Target, a PqqD family protein from Thermoprotei: MSEEHTADTGAKSRYEEIRALKPLRQGTFLGEEGEKFYVAKSEEEVYELSPLAYYIWLLCDGEHTVEDVANTISSEVNMPLEDIVEPLVEVLESLHGAQLVVY

Starting binder, a nanobody: QVQLQESGGGLVQPGGSLRLSCAASGFTTRIYEDSWVRQAPGEGREWVSRIISSDGSTYYADSVKGRFTIARDNVKNTLYLLMDSLKSDDTAVYYCARENLLVRKVSEPYYWGQGTQVTVSS

Predicted complex (target, then binder):
Amino acid sequence: MSEEHTADTGAKSRYEEIRALKPLRQGTFLGEEGEKFYVAKSEEEVYELSPLAYYIWLLCDGEHTVEDVANTISSEVNMPLEDIVEPLVEVLESLHGAQLVVY
Amino acid sequence: QVQLQESGGGLVQPGGSLRLSCAASGFTTRIYEDSWVRQAPGEGREWVSRIISSDGSTYYADSVKGRFTIARDNVKNTLYLLMDSLKSDDTAVYYCARENLLVRKVSEPYYWGQGTQVTVSS
């Protein structure tokens, strides 16, 4: 069976496509308010990031691969890599779609 | 590119039922809050119902509780609004809207469909 019923196979396939790329964060951190983190791409283009999205955005330094980021998260939260990959890809896709990271 | 497209609207008699659909395409992640929002002539927008895609949590406006049901088919990436016991006050254009729960643009936080007309009249 090439795909699981859980519909998570798409995120794992995407991981394989991007795992060697080195995401580089874009924008300037403006500050946090509550559990929301604000990043500006310009004076008129501001994004609100969830705590998870902000954490991953900070890890995107252009020097570490997506796999390196996954391993870092796995170690920091003491969870197996296979449990990290799917949430990581979902965050990276959201950040990339907003052009807050580039590969 | 991302797109939301509604269908299923129409003319229906009071007490009737309709099912609205909203097909989502081009979205690369599945962590969103989806909503149905309606706008009657001369009125502001009213958030009718919401569903969080990841855990299925729902919200309904008091005006529709017990009559409307929001549902999501994750395989088809399609949002539904099942409307029962329709009243003339339900006449409106119905829009689906999607908000990314991880990253949202402050000035334009929602992706919107084009809307579908629901008319309830005898």

The site combines a target strand around Glu45 to Leu49 with a helical face that includes Glu90, Val91, Ser94 and Leu95. The binder's CDR3 pairs with the strand, its Leu102, Arg104 and Val106 making backbone hydrogen bonds to target Ser50, Glu48 and Val46, while CDR1 reaches the helix. Numbering is sequential along each chain and follows no antibody scheme. All structures and effects here come from computational prediction, and none has been measured.

The first variant, Lys105Arg, replaces a CDR3 lysine that lies against target Glu45 and Tyr47 and forms a salt bridge with Glu45. It is predicted to leave the binder far less able to bind, and is dropped. Arginine keeps only the Tyr47 contact. Binder Arg30 and Asn100 lose their polar links to the helix while Thr28 gains hydrogen bonds to the target backbone, suggesting that in this sequence the larger cation shifts the whole pose.

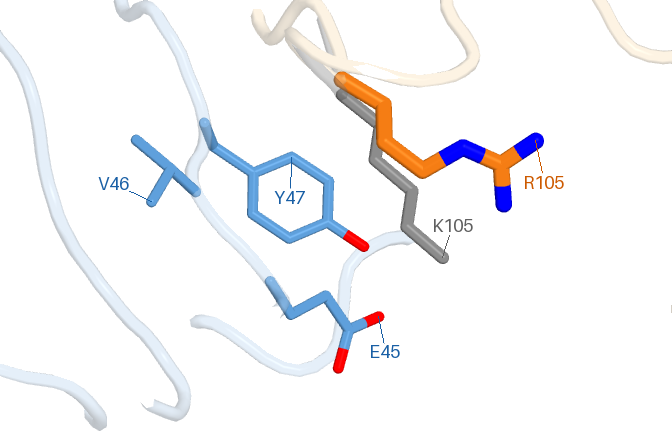
Lys105Arg beside target Glu45, Val46 and Tyr47, with the old side chain gray, the new one orange and target residues blue. The close-ups each come from a single predicted structure, whose polar contacts are dashed; the text follows the consensus of the predictions, so the two can differ.

Arg30Ser replaces a CDR1 arginine that forms salt bridges with target Glu86 and Glu90. Predicted binding is on par with that of the parent sequence, meaning the best design so far, which stays unchanged. Serine hydrogen-bonds to Glu90 through both backbone and side chain, perhaps offsetting the lost charge pairs.

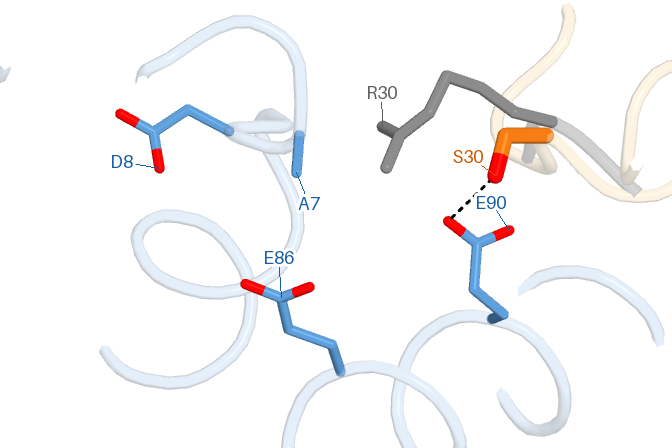
Arg30Ser with target Glu86 and Glu90.

Leu102Trp enlarges a CDR3 side chain that rests on target Val91. The binder's modelled hold is about the same, so leucine stays. Tryptophan preserves the backbone bond to target Ser50 and also reaches Leu52 and Ser94, but the added contact brings no evident benefit here.

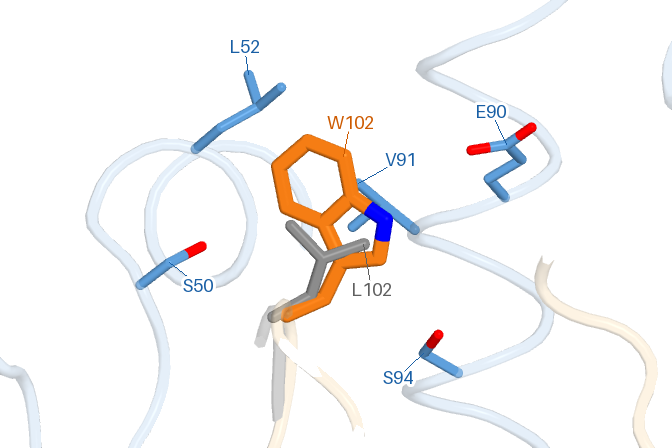
Leu102Trp among target Ser50, Leu52, Val91 and Ser94.

Glu99Gly removes a CDR3 side chain that has no stable contact with the target. This replacement boosts predicted binding and enters the parent sequence. Glycine makes no lasting contact either, so the contacts do not explain the gain. It may let the loop settle differently, or it may help to shed a negative charge when approaching an acidic site.

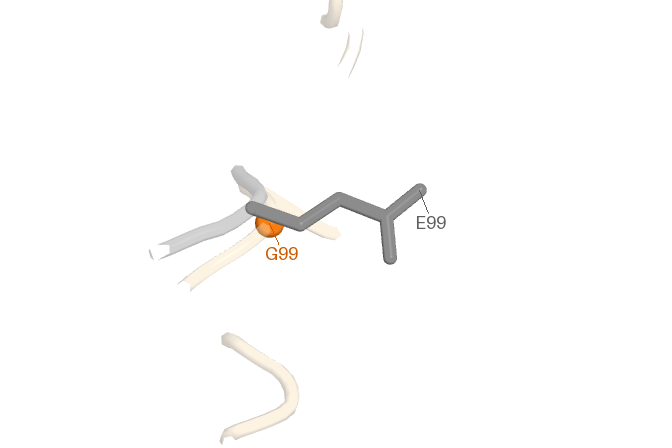
Glu99Gly, with no target residue near enough to draw.

Thr28Trp/Arg104His/Ser107Tyr changes a threonine that grazes target Glu90, an arginine that pairs with target Glu48 near the like-charged Lys36, and a serine with no steady partner. Following these replacements, the binder is expected to bind more weakly, and none is kept. Trp28 meets target Gly10, Arg14 and Glu93, Tyr107 brushes target Glu44, and His104 keeps the backbone bond but loses the salt bridge. That loss is a plausible cause, though the three effects cannot be separated.

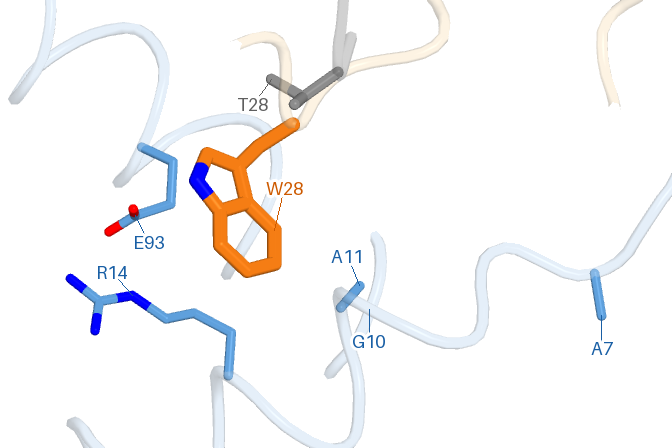
Thr28Trp near target Gly10, Arg14 and Glu93.

Lys105Thr shortens the lysine lying along target Glu45 and Tyr47. With it, the modelled binder holds the target less firmly, so lysine stays. Threonine touches only Tyr47, and binder Asn100 and Val106 lose their contacts with target Ser94 and Tyr47, respectively. It probably lacks the reach this position needs.

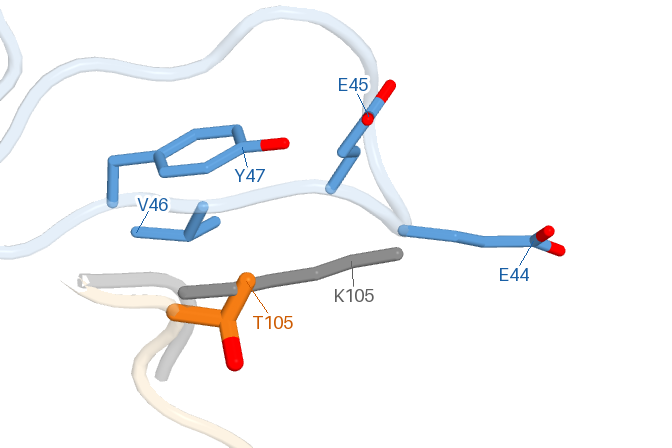
Lys105Thr beside target Glu44 through Tyr47.

Thr28Asp puts an acid at a CDR1 position that only grazes target Glu90. The variant is predicted to leave the binder about as able to bind, and is not adopted. Aspartate finds no regular partner, consistent with a peripheral position.

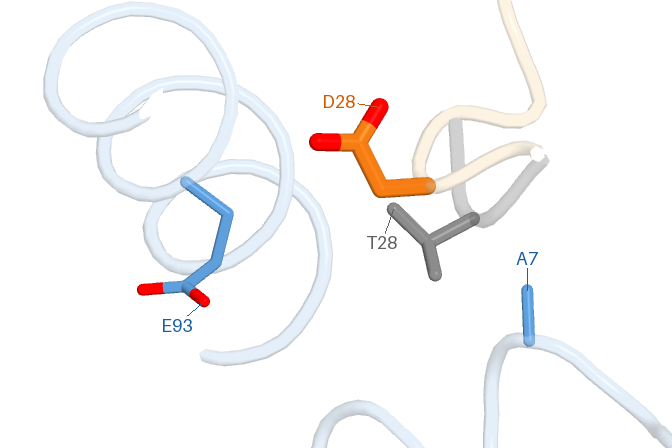
Thr28Asp with target Ala7 and Glu93.

Lys105Val swaps the lysine on target Glu45 and Tyr47 for a small hydrophobic residue. Computed binding is weaker than that of the parent sequence, which stands. Like threonine, valine retains Tyr47 and misses Glu45, suggesting that short, uncharged, branched side chains fit poorly whether polar or not.

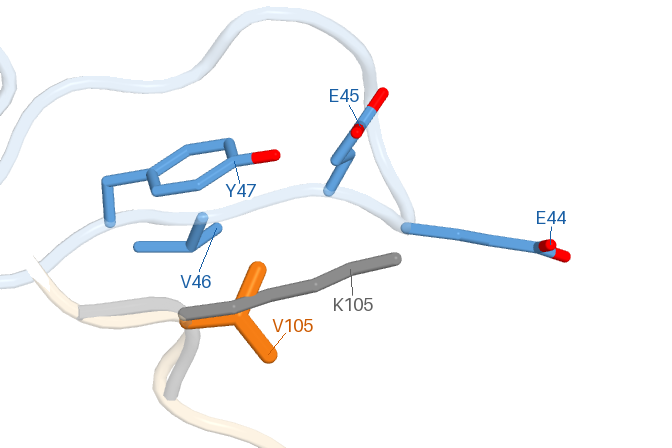
Lys105Val beside target Glu44 through Tyr47.

Arg104Tyr replaces the arginine that holds target Glu48 by both backbone pairing and a salt bridge. The binder's predicted hold is far weaker, and the variant is discarded. It cannot be placed reliably on the target, so its contacts are unknown, but losing the positive charge opposite Glu48 is a likely cause.

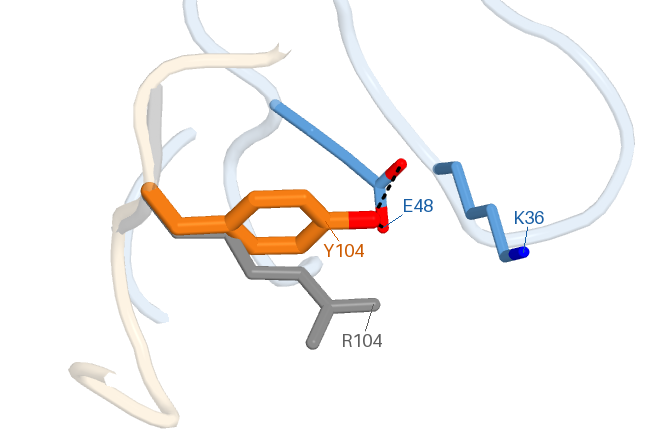
Arg104Tyr with target Lys36 and Glu48.

Arg30Ser is now tried alongside Gly99, in a parent sequence where the arginine touches target Ala7 and Glu90 and forms a salt bridge with Glu86. In this binder it improves predicted binding and is carried forward. Serine keeps the backbone hydrogen bond to Glu90 and adds one from its hydroxyl. It made the same bonds when the replacement was neutral, so the benefit seems to depend on Gly99.

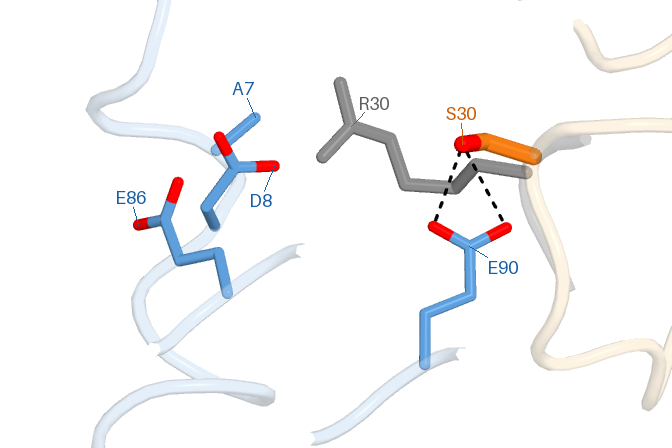
Arg30Ser with target Ala7, Glu86 and Glu90.

Leu102Trp is next applied to this parent sequence, whose leucine sits against target Glu90, Val91 and Ser94. Following the replacement, the binder is expected to bind far more weakly, and leucine stays. The indole gains target Leu52 but leaves Glu90, and binder Arg104 loses its salt bridge to target Glu48. In these surroundings, fitting the ring may disturb the rest of the loop.

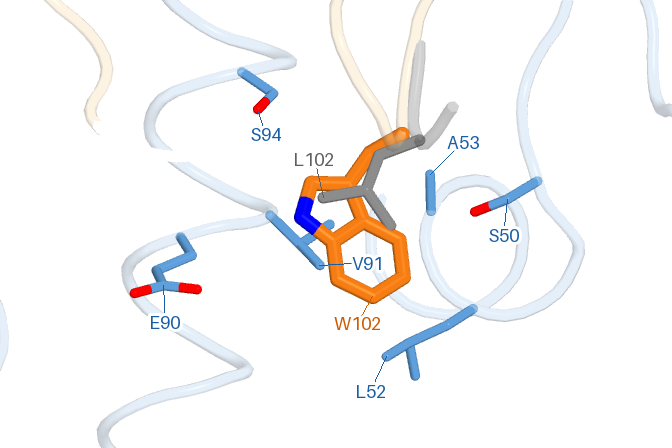
Leu102Trp among target Leu52, Glu90, Val91 and Ser94.

Val103Ser alters the CDR3 valine nestled between target Leu49, Ser94 and Leu95. With serine, the binder is predicted to hold the target much less firmly, so valine is retained. No dependable binding geometry emerges. A small polar group presumably cannot replace the hydrophobic packing between strand and helix.

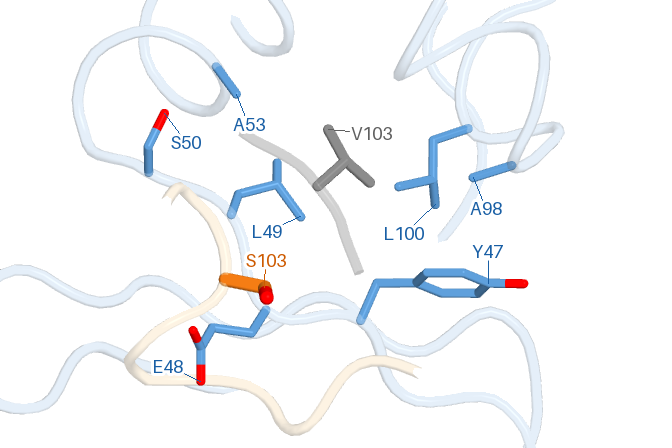
Val103Ser laid onto the earlier design's pose, near target Tyr47, Leu49, Ala98 and Leu100.

Thr29Tyr/Leu102Trp/Lys105Arg changes a threonine hydrogen-bonded to target Glu90, the leucine on the target helix, and the lysine on target Glu45 and Tyr47. The variant is predicted to leave the binder better able to bind, and becomes the parent sequence. Trp102 now contacts target Leu52, Pro87, Glu90 and Val91 and hydrogen-bonds to Glu90. Tyr29 only skims the helix, while Arg105 lies on target Tyr47 and bonds to the backbone of Glu44. Two of these replacements have scored poorly alone, so they appear to depend on their neighbours. Possibly removing Thr29 frees Glu90 for the indole, but this variant cannot apportion credit.

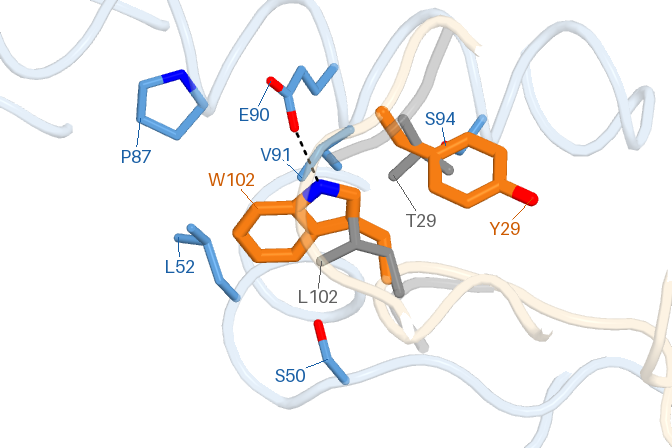
Leu102Trp and Thr29Tyr with target Leu52, Pro87, Glu90, Val91 and Ser94.

Ile31Val trims a CDR1 residue in marginal contact with target Glu90. Computed binding is on par with that of the parent sequence, which keeps isoleucine. Valine is just as marginal, so the missing methyl group probably does little.

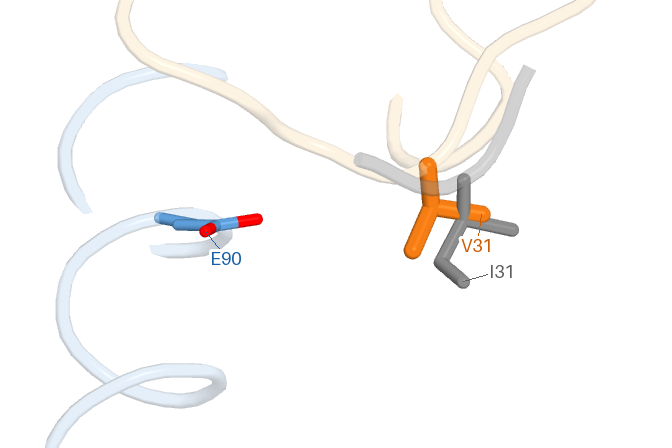
Ile31Val near target Glu90.

Arg105Phe replaces the arginine that rests on target Tyr47 and bonds to the Glu44 backbone. The binder's modelled hold is far weaker, and arginine stays. The ring covers target Glu45 and Tyr47 but cannot donate that hydrogen bond, and binder Arg104 loses its salt bridge. Packing alone seems insufficient here without a flexible, positively charged side chain.

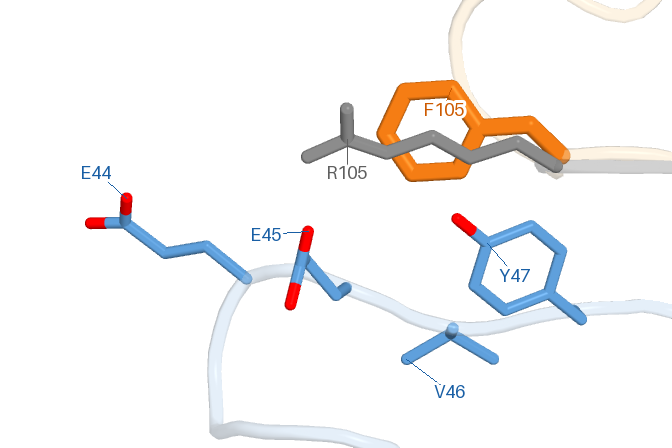
Arg105Phe beside target Glu44 through Tyr47.

Val103Tyr enlarges the valine now surrounded by target Tyr47, Leu49, Ser94 and Leu95. This sharply reduces predicted binding and is not kept. Tyrosine trades Leu95 for target Ala98 and Leu100, while binder Ser30 and Trp102 each lose a hydrogen bond to target Glu90. The ring is probably too large, nudging the binder out of position on the helix.

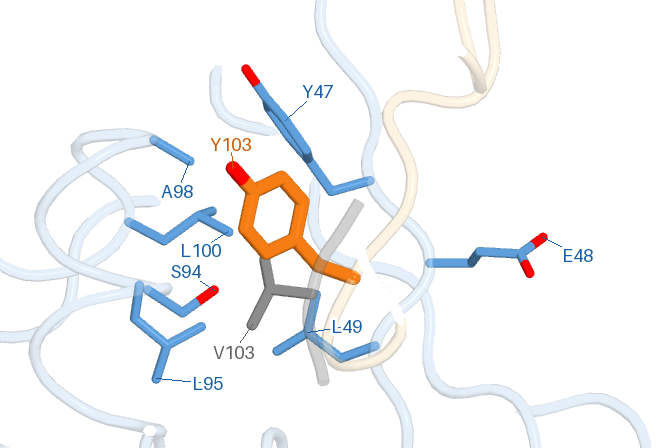
Val103Tyr among target Tyr47, Leu49, Leu95, Ala98 and Leu100.

Trp102Leu restores leucine where the indole spans target Leu52, Pro87, Glu90 and Val91. Following this replacement, the binder is expected to bind far more weakly, so tryptophan stays. Leucine keeps the backbone bond to target Ser50 but loses Leu52, Pro87 and the hydrogen bond to Glu90. This isolates Trp102 as important in the present sequence, probably through those contacts.

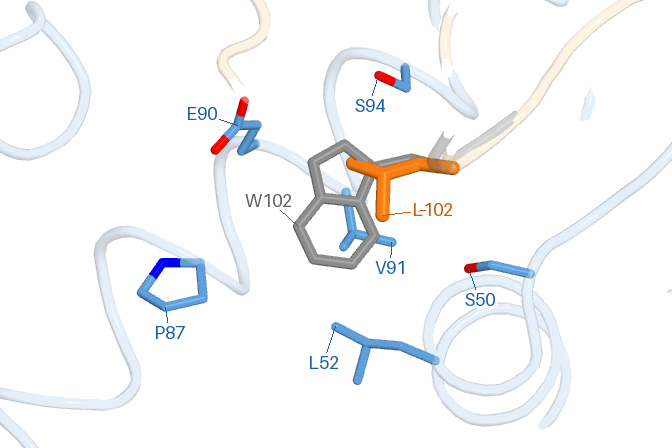
Trp102Leu among target Leu52, Pro87, Glu90 and Val91.

The best design overall carries Thr29Tyr/Arg30Ser/Glu99Gly/Leu102Trp/Lys105Arg. It is predicted to bind far better than the starting nanobody, with a confidently modelled interface.

Final sequence: QVQLQESGGGLVQPGGSLRLSCAASGFTYSIYEDSWVRQAPGEGREWVSRIISSDGSTYYADSVKGRFTIARDNVKNTLYLLMDSLKSDDTAVYYCARGNLWVRRVSEPYYWGQGTQVTVSS

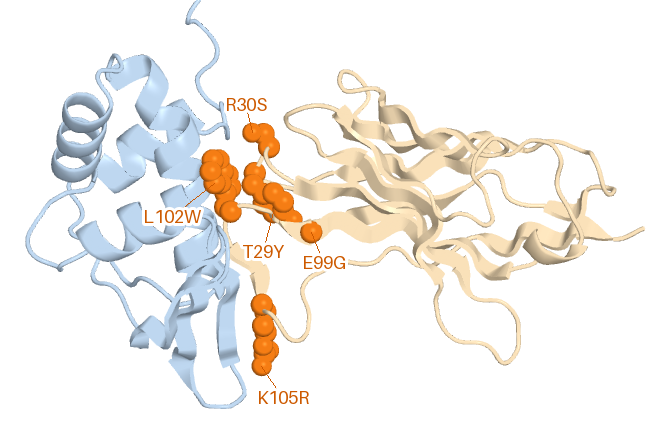
The final complex, with the target pale blue, the binder pale orange and side chains that differ from the start as orange spheres.

For this target, the predictions favor a CDR3 that pairs its backbone with target Val46, Glu48 and Ser50. Along that loop they favor a compact hydrophobic valine at 103, an arginine at 104 facing target Glu48, and a long cationic residue at 105. Binder Val106 on target Tyr38 and Asn100 on target Ser94 complete the loop's contacts, though neither is varied. With glycine at binder position 99, serine at 30 is a favored partner for target Glu90. Tryptophan at 102 suits the helical face, but its advantage appears only alongside Tyr29 and Arg105.

The predictions argue against a small polar or bulky aromatic residue at 103, an aromatic in place of Arg104, and uncharged residues at 105. They also warn against assuming that a replacement will behave the same way once its neighbours have changed.